# Mutational analysis of an antibody Fv against a cyclophilin TM1367-like protein

The starting design was an antibody Fv positioned across strands and loops of a cyclophilin TM1367-like domain-containing protein from an Acidobacteriota bacterium. All structures and binding outcomes described here were computed, not measured.

Target: MAQSLTHKIKLIIGGLEFQAQLNDSKTARAVWKKLPLTERGQFWGEEIYFSIPVKEPPENPLEVVDKGTLAYWPPGNAMCIFWGPTPMSHGKECRPASPVNVIGEITSDLSLLKTLTNANVTVEKVE

Starting design: VH: QVQLQQPGAELVKPGASVRLSCKASGYTFTNLIIYWVRQRPGQGLQSIGGIDLSSGRANFNERFKTKATLTVDKSSSIAYLQLNSLTSEDSAVYYCTRRAYGRSKDSKDYWGQGTLVTVSA VL: DIQMTQTTSSLSASLGDRVTISCRASQDLYKFLNWYQQKPDGTVKLLIYYASRLYSGVSSRFSGSGSGTDYSLTIKNLEQEDIATYFCQQGLLNDFTFGGGTKLEIK

Binder residues carry H: (heavy chain) or L: (light chain), and target residues are unprefixed. Numbering is sequential along each chain.

H:Asn31, H:Ile33 and H:Tyr101 gathered around Pro87, while H:Arg57 and H:Asn59 hydrogen-bonded to target backbone and H:Arg103 formed a salt bridge with Glu63. The light chain covered Trp73, Pro75 and Ser98, with L:Asn94 hydrogen-bonding to Gln42, Phe43 and Tyr49. Each mutant was compared with the baseline, the best design up to that point.

## H:K108N

H:Lys108 in CDR-H3 had no persistent target contact. The mutation was a large predicted setback. Asparagine made no contact either, but the Fv shifted, separating H:Ile33 from Pro87 and H:Tyr101 from Met88. The lysine may have supported the loop's conformation.

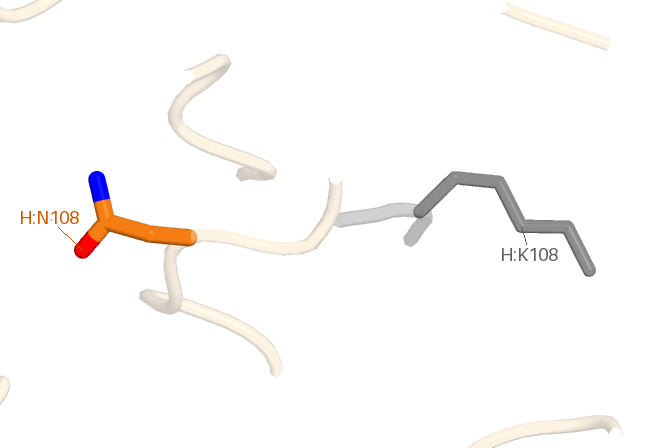
H:K108N, with the old side chain gray and the new orange; target residues, otherwise blue, are too distant to appear. The close-ups each come from a single predicted structure, whose polar contacts are dashed; a bond that most other predictions lack is treated as absent in the text.

## H:R57W + H:R98F + H:Y101M

H:Arg57 in CDR-H2 touched Phe43 and bonded to the backbone of Leu113, Lys114 and Leu116. In CDR-H3, H:Arg98 grazed Pro87 and H:Tyr101 lay against Trp44, Pro87 and Met88. The mutations made the Fv a far poorer predicted binder. It could not be placed reliably, possibly because two anchors were replaced together.

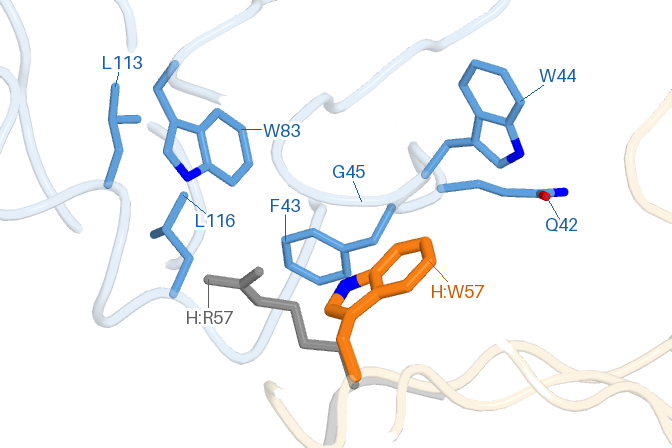
H:R57W overlaid on the baseline pose, with Phe43, Trp83, Leu113 and Leu116.

## H:N31Y + H:L53F + L:L93I

H:Asn31 in CDR-H1 contacted Gly45, Pro85 and Pro87, bonding to the Pro85 backbone. H:Leu53 in CDR-H2 had no stable contact, and L:Leu93 in CDR-L3 brushed Tyr49. Predicted binding deteriorated sharply. No dependable pose emerged, leaving the cause unresolved.

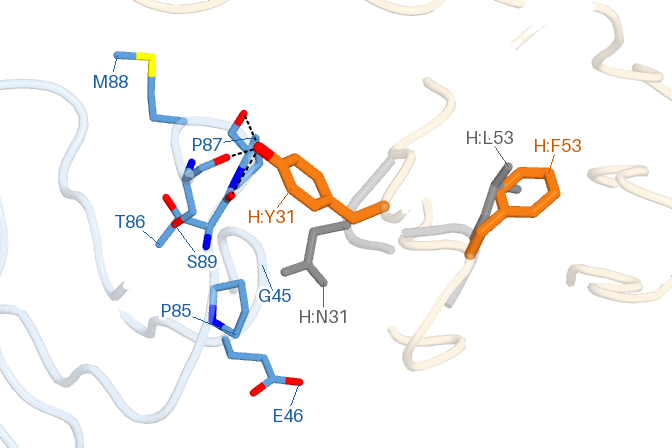
H:N31Y + H:L53F, with Gly45, Glu46 and Pro85 through Ser89.

## H:I33L + H:N59Y + H:Y101E

H:Ile33 in CDR-H1 rested on Pro87, H:Asn59 in CDR-H2 bonded to the Phe43 backbone, and H:Tyr101 covered Trp44, Pro87 and Met88. Computed affinity turned out far lower. The pose was uncertain, although placing a carboxylate against this nonpolar patch was a plausible liability.

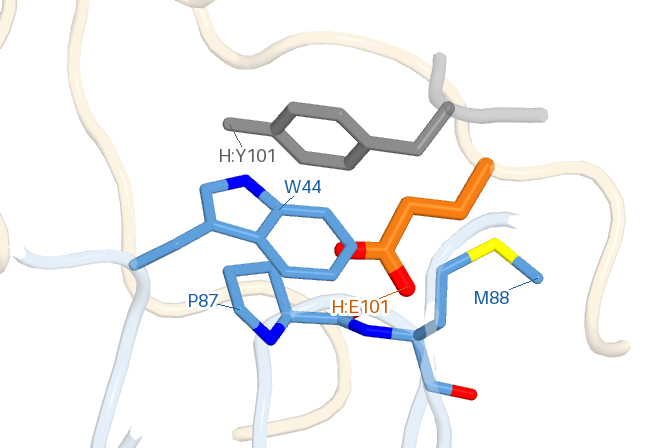
H:Y101E overlaid on the baseline pose, with Trp44, Pro87 and Met88.

## H:N31Y + H:A100V + L:L92I

H:Asn31 lay against Gly45, Pro85 and Pro87, H:Ala100 in CDR-H3 lacked a steady partner, and L:Leu92 in CDR-L3 touched Trp73 and Pro75. The mutant was a predicted improvement and became the baseline.

H:Tyr31 exchanged the Pro85 backbone bond for packing and a hydrogen bond with Glu46. H:Val100 stayed off the target and L:Ile92 kept both partners. In CDR-L1, L:Tyr30 gained Pro74, and L:Phe32 gained Trp73 and Pro75. Broader packing may have helped, but no single mutation could be credited.

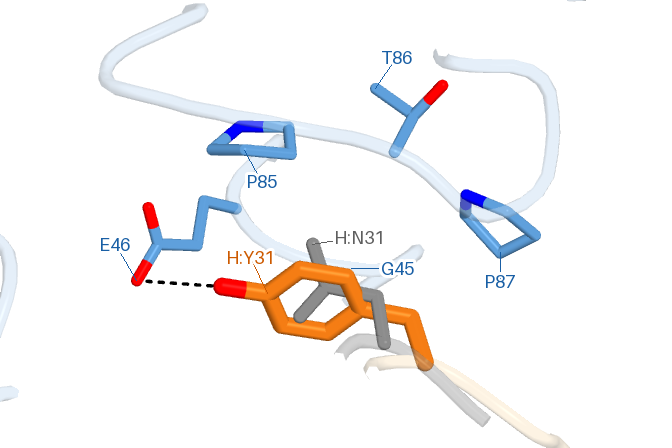
H:N31Y, with Gly45, Glu46 and Pro85 through Pro87.

## H:R57W + H:D106I + L:N94F

H:Arg57 contacted Phe43 and the Leu116 backbone, and H:Asp106 in CDR-H3 bonded to His90. L:Asn94 in CDR-L3 bonded to Gln42, Tyr49 and the Phe43 backbone. The mutations produced a poorer predicted binder.

H:Trp57 added packing with Glu46 and Trp83, but H:Ile106 lost His90, and L:Phe94 could hydrogen-bond only through its backbone. The added nonpolar surface apparently did not compensate for the lost polar contacts.

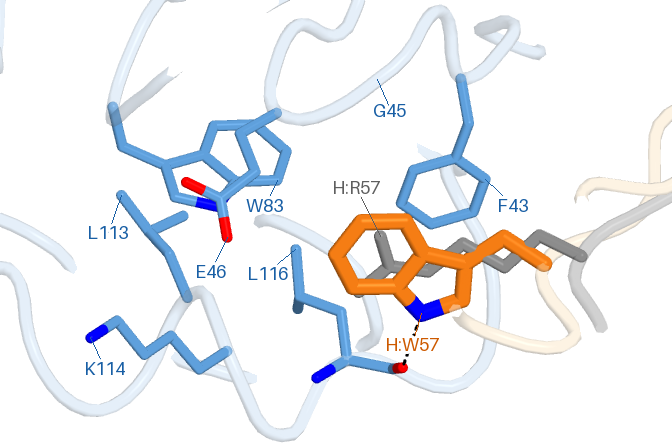
H:R57W, with Phe43, Glu46, Trp83 and Leu116.

## H:S104G + H:K105R + L:L93F

In CDR-H3, H:Ser104 touched Met88 and H:Lys105 had no regular partner. L:Leu93 sat against Trp44, Tyr49 and Trp73. Modelled binding deteriorated. H:Gly104 scarcely reached Met88, H:Arg105 met His90 and the like-charged Arg95, and L:Phe93 lost Trp44. Charge repulsion or an ill-fitting ring could have contributed.

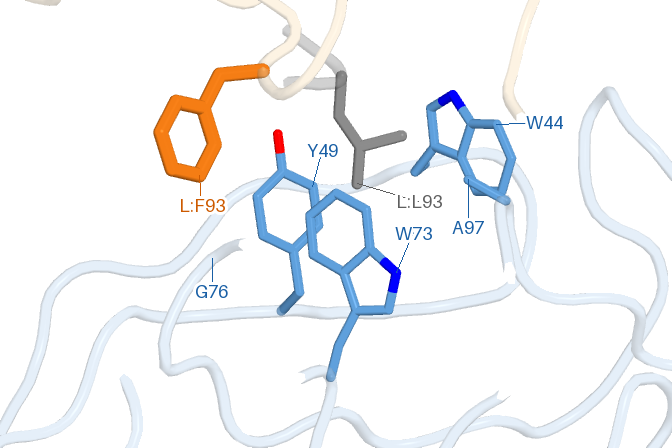
L:L93F, with Trp44, Tyr49 and Trp73.

## H:K105R + L:I92L + L:L93F

H:Lys105 lacked steady contacts, L:Ile92 touched Trp73 and Pro75, and L:Leu93 met its three aromatic partners. Predicted affinity turned out much lower. H:Arg105 stayed unengaged and L:Leu92 kept both contacts, but L:Phe93 traded Trp44 and Tyr49 for Gly76. CDR-L1 also lost packing, suggesting a less snug light chain.

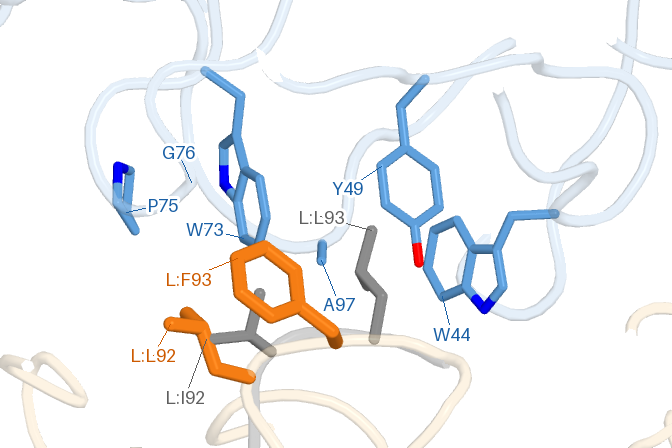
L:I92L + L:L93F, with Trp44, Tyr49, Trp73, Pro75 and Gly76.

## H:K105R + L:K31Y + L:I92L

Neither H:Lys105 nor L:Lys31 in CDR-L1 consistently touched the target, whereas L:Ile92 met Trp73 and Pro75. The result was a predicted setback. Contacts at these positions were unchanged, yet L:Tyr30 lost Pro74, and L:Phe32 lost Pro75 and Ser98. Both mutants restoring L:Leu92 thus shed CDR-L1 contacts, hinting that β-branched isoleucine helped position its neighbours.

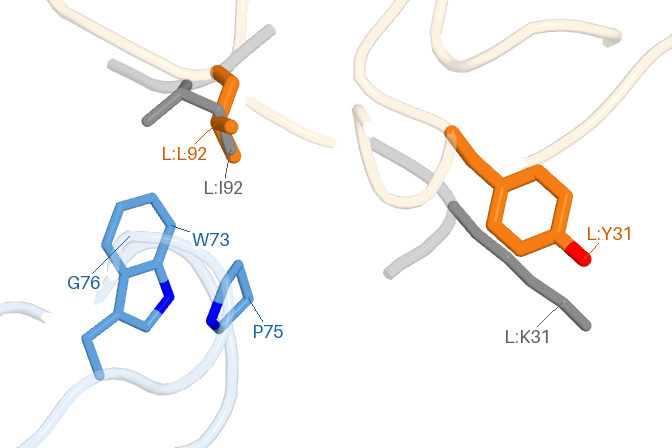
L:K31Y + L:I92L, with Trp73, Pro75 and Gly76.

## H:Y31L

H:Tyr31 contacted Gly45, Pro85 and Pro87 and hydrogen-bonded to Glu46. This single mutation made the Fv a better predicted binder and was carried forward. Leucine gave up Gly45 and Glu46 and lay along Pro85, Thr86 and Pro87. The Glu46 bond therefore appeared dispensable, and a smaller nonpolar side chain may have fitted the proline-rich loop better than tyrosine.

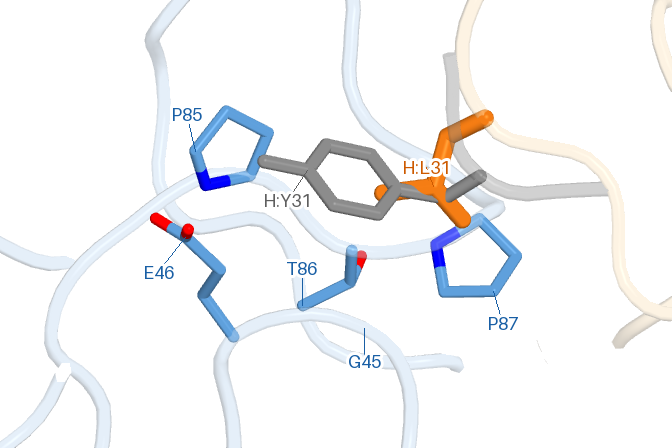
H:Y31L, with Glu46, Pro85, Thr86 and Pro87.

## H:R99G + H:S104G + L:D95P

H:Arg99 in CDR-H3 had no lasting contact, H:Ser104 touched Met88, and L:Asp95 in CDR-L3 bonded to Gln42. Computed binding deteriorated greatly. None of the replacements engaged the target, and the Glu63 salt bridge and some L:Phe32 packing disappeared. Two glycines may have loosened CDR-H3, while proline could not supply aspartate's hydrogen bond.

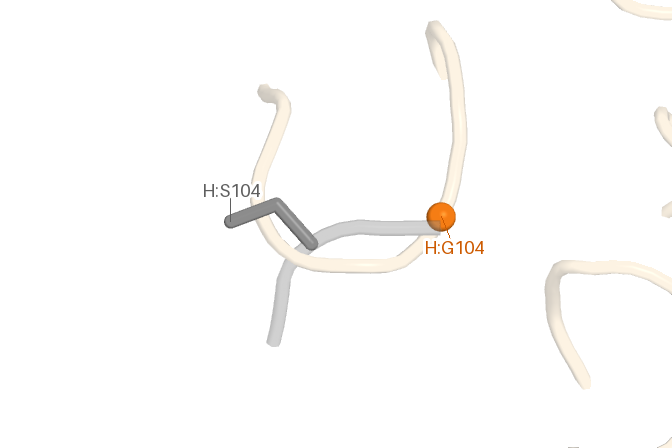
H:S104G with the baseline overlaid on the mutant pose, and no target residue within drawing range.

## L:F32Y + L:L93F + L:D95P

L:Phe32 contacted Trp73, Pro75 and Ser98, L:Leu93 occupied the aromatic patch, and L:Asp95 bonded to Gln42. Expected affinity was far lower. L:Tyr32 retained only Ser98, L:Phe93 touched only Pro75, and L:Pro95 had no steady partner. Disruption of both packing and hydrogen bonding probably contributed.

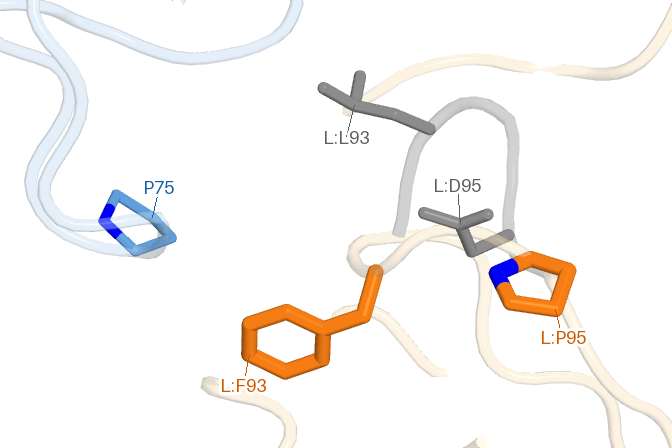
L:L93F + L:D95P beside Pro75, with the baseline overlaid on the mutant pose.

## H:L31F + H:I33L + H:D52S

H:Leu31 lined Pro85 through Pro87, H:Ile33 touched Pro87, and H:Asp52 in CDR-H2 just reached Gly45. The mutant was a major predicted setback. Its placement was unreliable, so crowding around Pro87 remained only a conjecture.

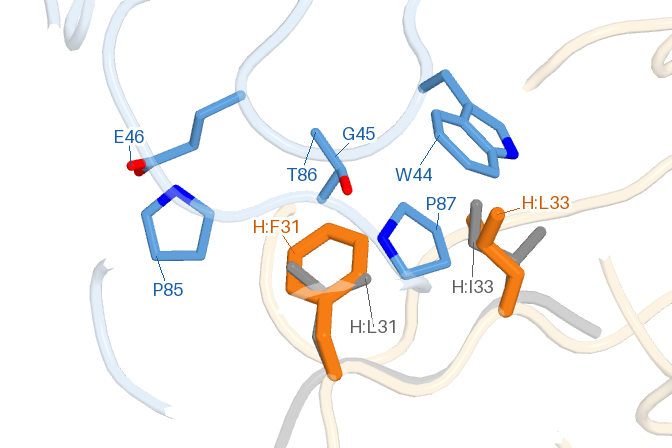
H:L31F + H:I33L, with Trp44, Glu46, Pro85 and Pro87.

## H:K105R

H:Lys105 made no sustained contact. Arginine gave a roughly equivalent predicted binder and was not retained. It preserved the charge and likewise stayed off the target, suggesting that earlier losses involving H:K105R owed more to the accompanying mutations.

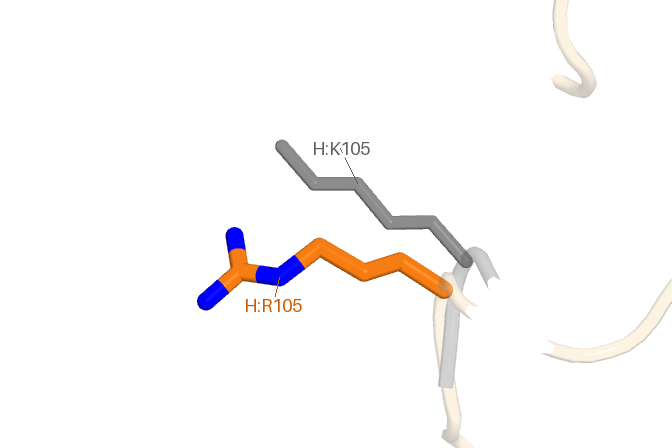
H:K105R, with no target residue near enough to show.

## H:N59D

H:Asn59 touched Gln42 and bonded to the Phe43 backbone. Predicted binding deteriorated. Aspartate kept Gln42 but lost that bond, and the H:Arg103 salt bridge to Glu63 also vanished. The backbone partner probably needed a hydrogen-bond donor, which an amide supplies and a carboxylate lacks.

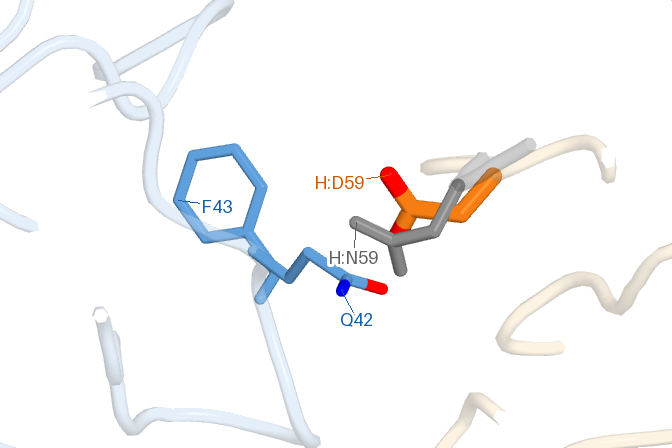
H:N59D, with Gln42 and Phe43.

## H:L31H + H:S104G + L:Y30H

H:Leu31 lay along Pro85 through Pro87, H:Ser104 touched Met88, and L:Tyr30 covered Pro74 and Pro75. Computed affinity turned out higher, and the mutant became the baseline.

H:His31 contacted Gly45, Pro85 and Pro87 while hydrogen-bonding to Glu46. H:Gly104 only skimmed Met88, and L:His30 kept Pro75 alone. Nearby, H:Thr30 gained Pro85, H:Ser107 gained Met88, and H:Arg98 bonded to the Pro87 backbone. Closer engagement of this target loop may have outweighed losing the Glu63 salt bridge and some light-chain packing, although individual contributions were not separated.

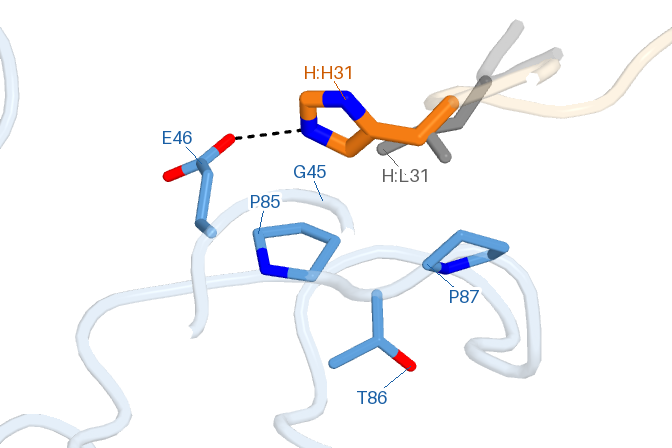
H:L31H, with Gly45, Glu46, Pro85 and Pro87.

## H:H31Y + H:K105R + L:L93F

H:His31 spanned Gly45, Glu46, Pro85 and Pro87, H:Lys105 had no stable partner, and L:Leu93 contacted Trp44, Tyr49 and Trp73. This was a large predicted setback. H:Tyr31 kept only Gly45 and Pro85, H:Arg105 grazed Met88, and L:Phe93 lost both tryptophans. The contacts of H:Thr30, H:Arg98 and H:Ser107 also disappeared, suggesting that the bulkier side chains together unsettled the interface.

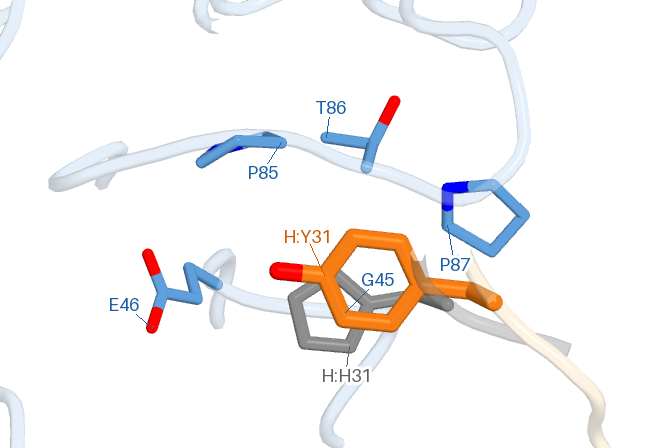
H:H31Y, with Gly45, Glu46, Pro85 and Pro87.

## H:N31H + H:A100V + H:S104G + L:Y30H + L:L92I

The best design carried these five net mutations. It was predicted to bind far better than the starting Fv, and its interface was modelled with confidence.

Final design: VH: QVQLQQPGAELVKPGASVRLSCKASGYTFTHLIIYWVRQRPGQGLQSIGGIDLSSGRANFNERFKTKATLTVDKSSSIAYLQLNSLTSEDSAVYYCTRRVYGRGKDSKDYWGQGTLVTVSA VL: DIQMTQTTSSLSASLGDRVTISCRASQDLHKFLNWYQQKPDGTVKLLIYYASRLYSGVSSRFSGSGSGTDYSLTIKNLEQEDIATYFCQQGILNDFTFGGGTKLEIK

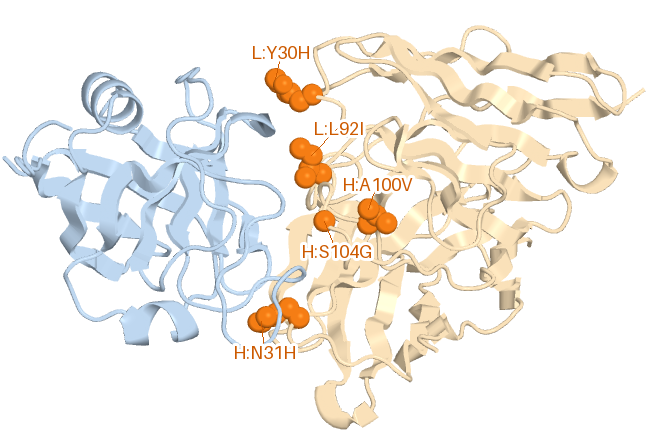
The final complex, with the target pale blue, the binder pale orange and side chains differing from the start as orange spheres.

The predictions favored close packing on two nonpolar patches. Around Trp44 and Pro85 through Met88, this came from aliphatic H:Ile33, aromatic H:Tyr101 and a medium-sized residue at H:31, where leucine outperformed tyrosine and histidine featured in the best combination. Around Tyr49, Trp73 and Pro75, they favored branched aliphatic L:Ile92 and L:Leu93 beside L:Phe32.

They also favored keeping polar partners for the Gln42–Phe43 strand: the amides of H:Asn59 and L:Asn94, and the carboxylate of L:Asp95. H:Arg57, H:Arg98 and H:Asp106 supplied further hydrogen bonds, whereas the Glu63 salt bridge appeared expendable.

Single mutants argued against aspartate at H:59 and against asparagine at H:108, even though the latter position made no direct contact. Phenylalanine at L:93, proline at L:95, leucine at H:33, tryptophan at H:57 and replacement of H:Tyr101 always accompanied poorer predicted binding, but were examined only in combinations.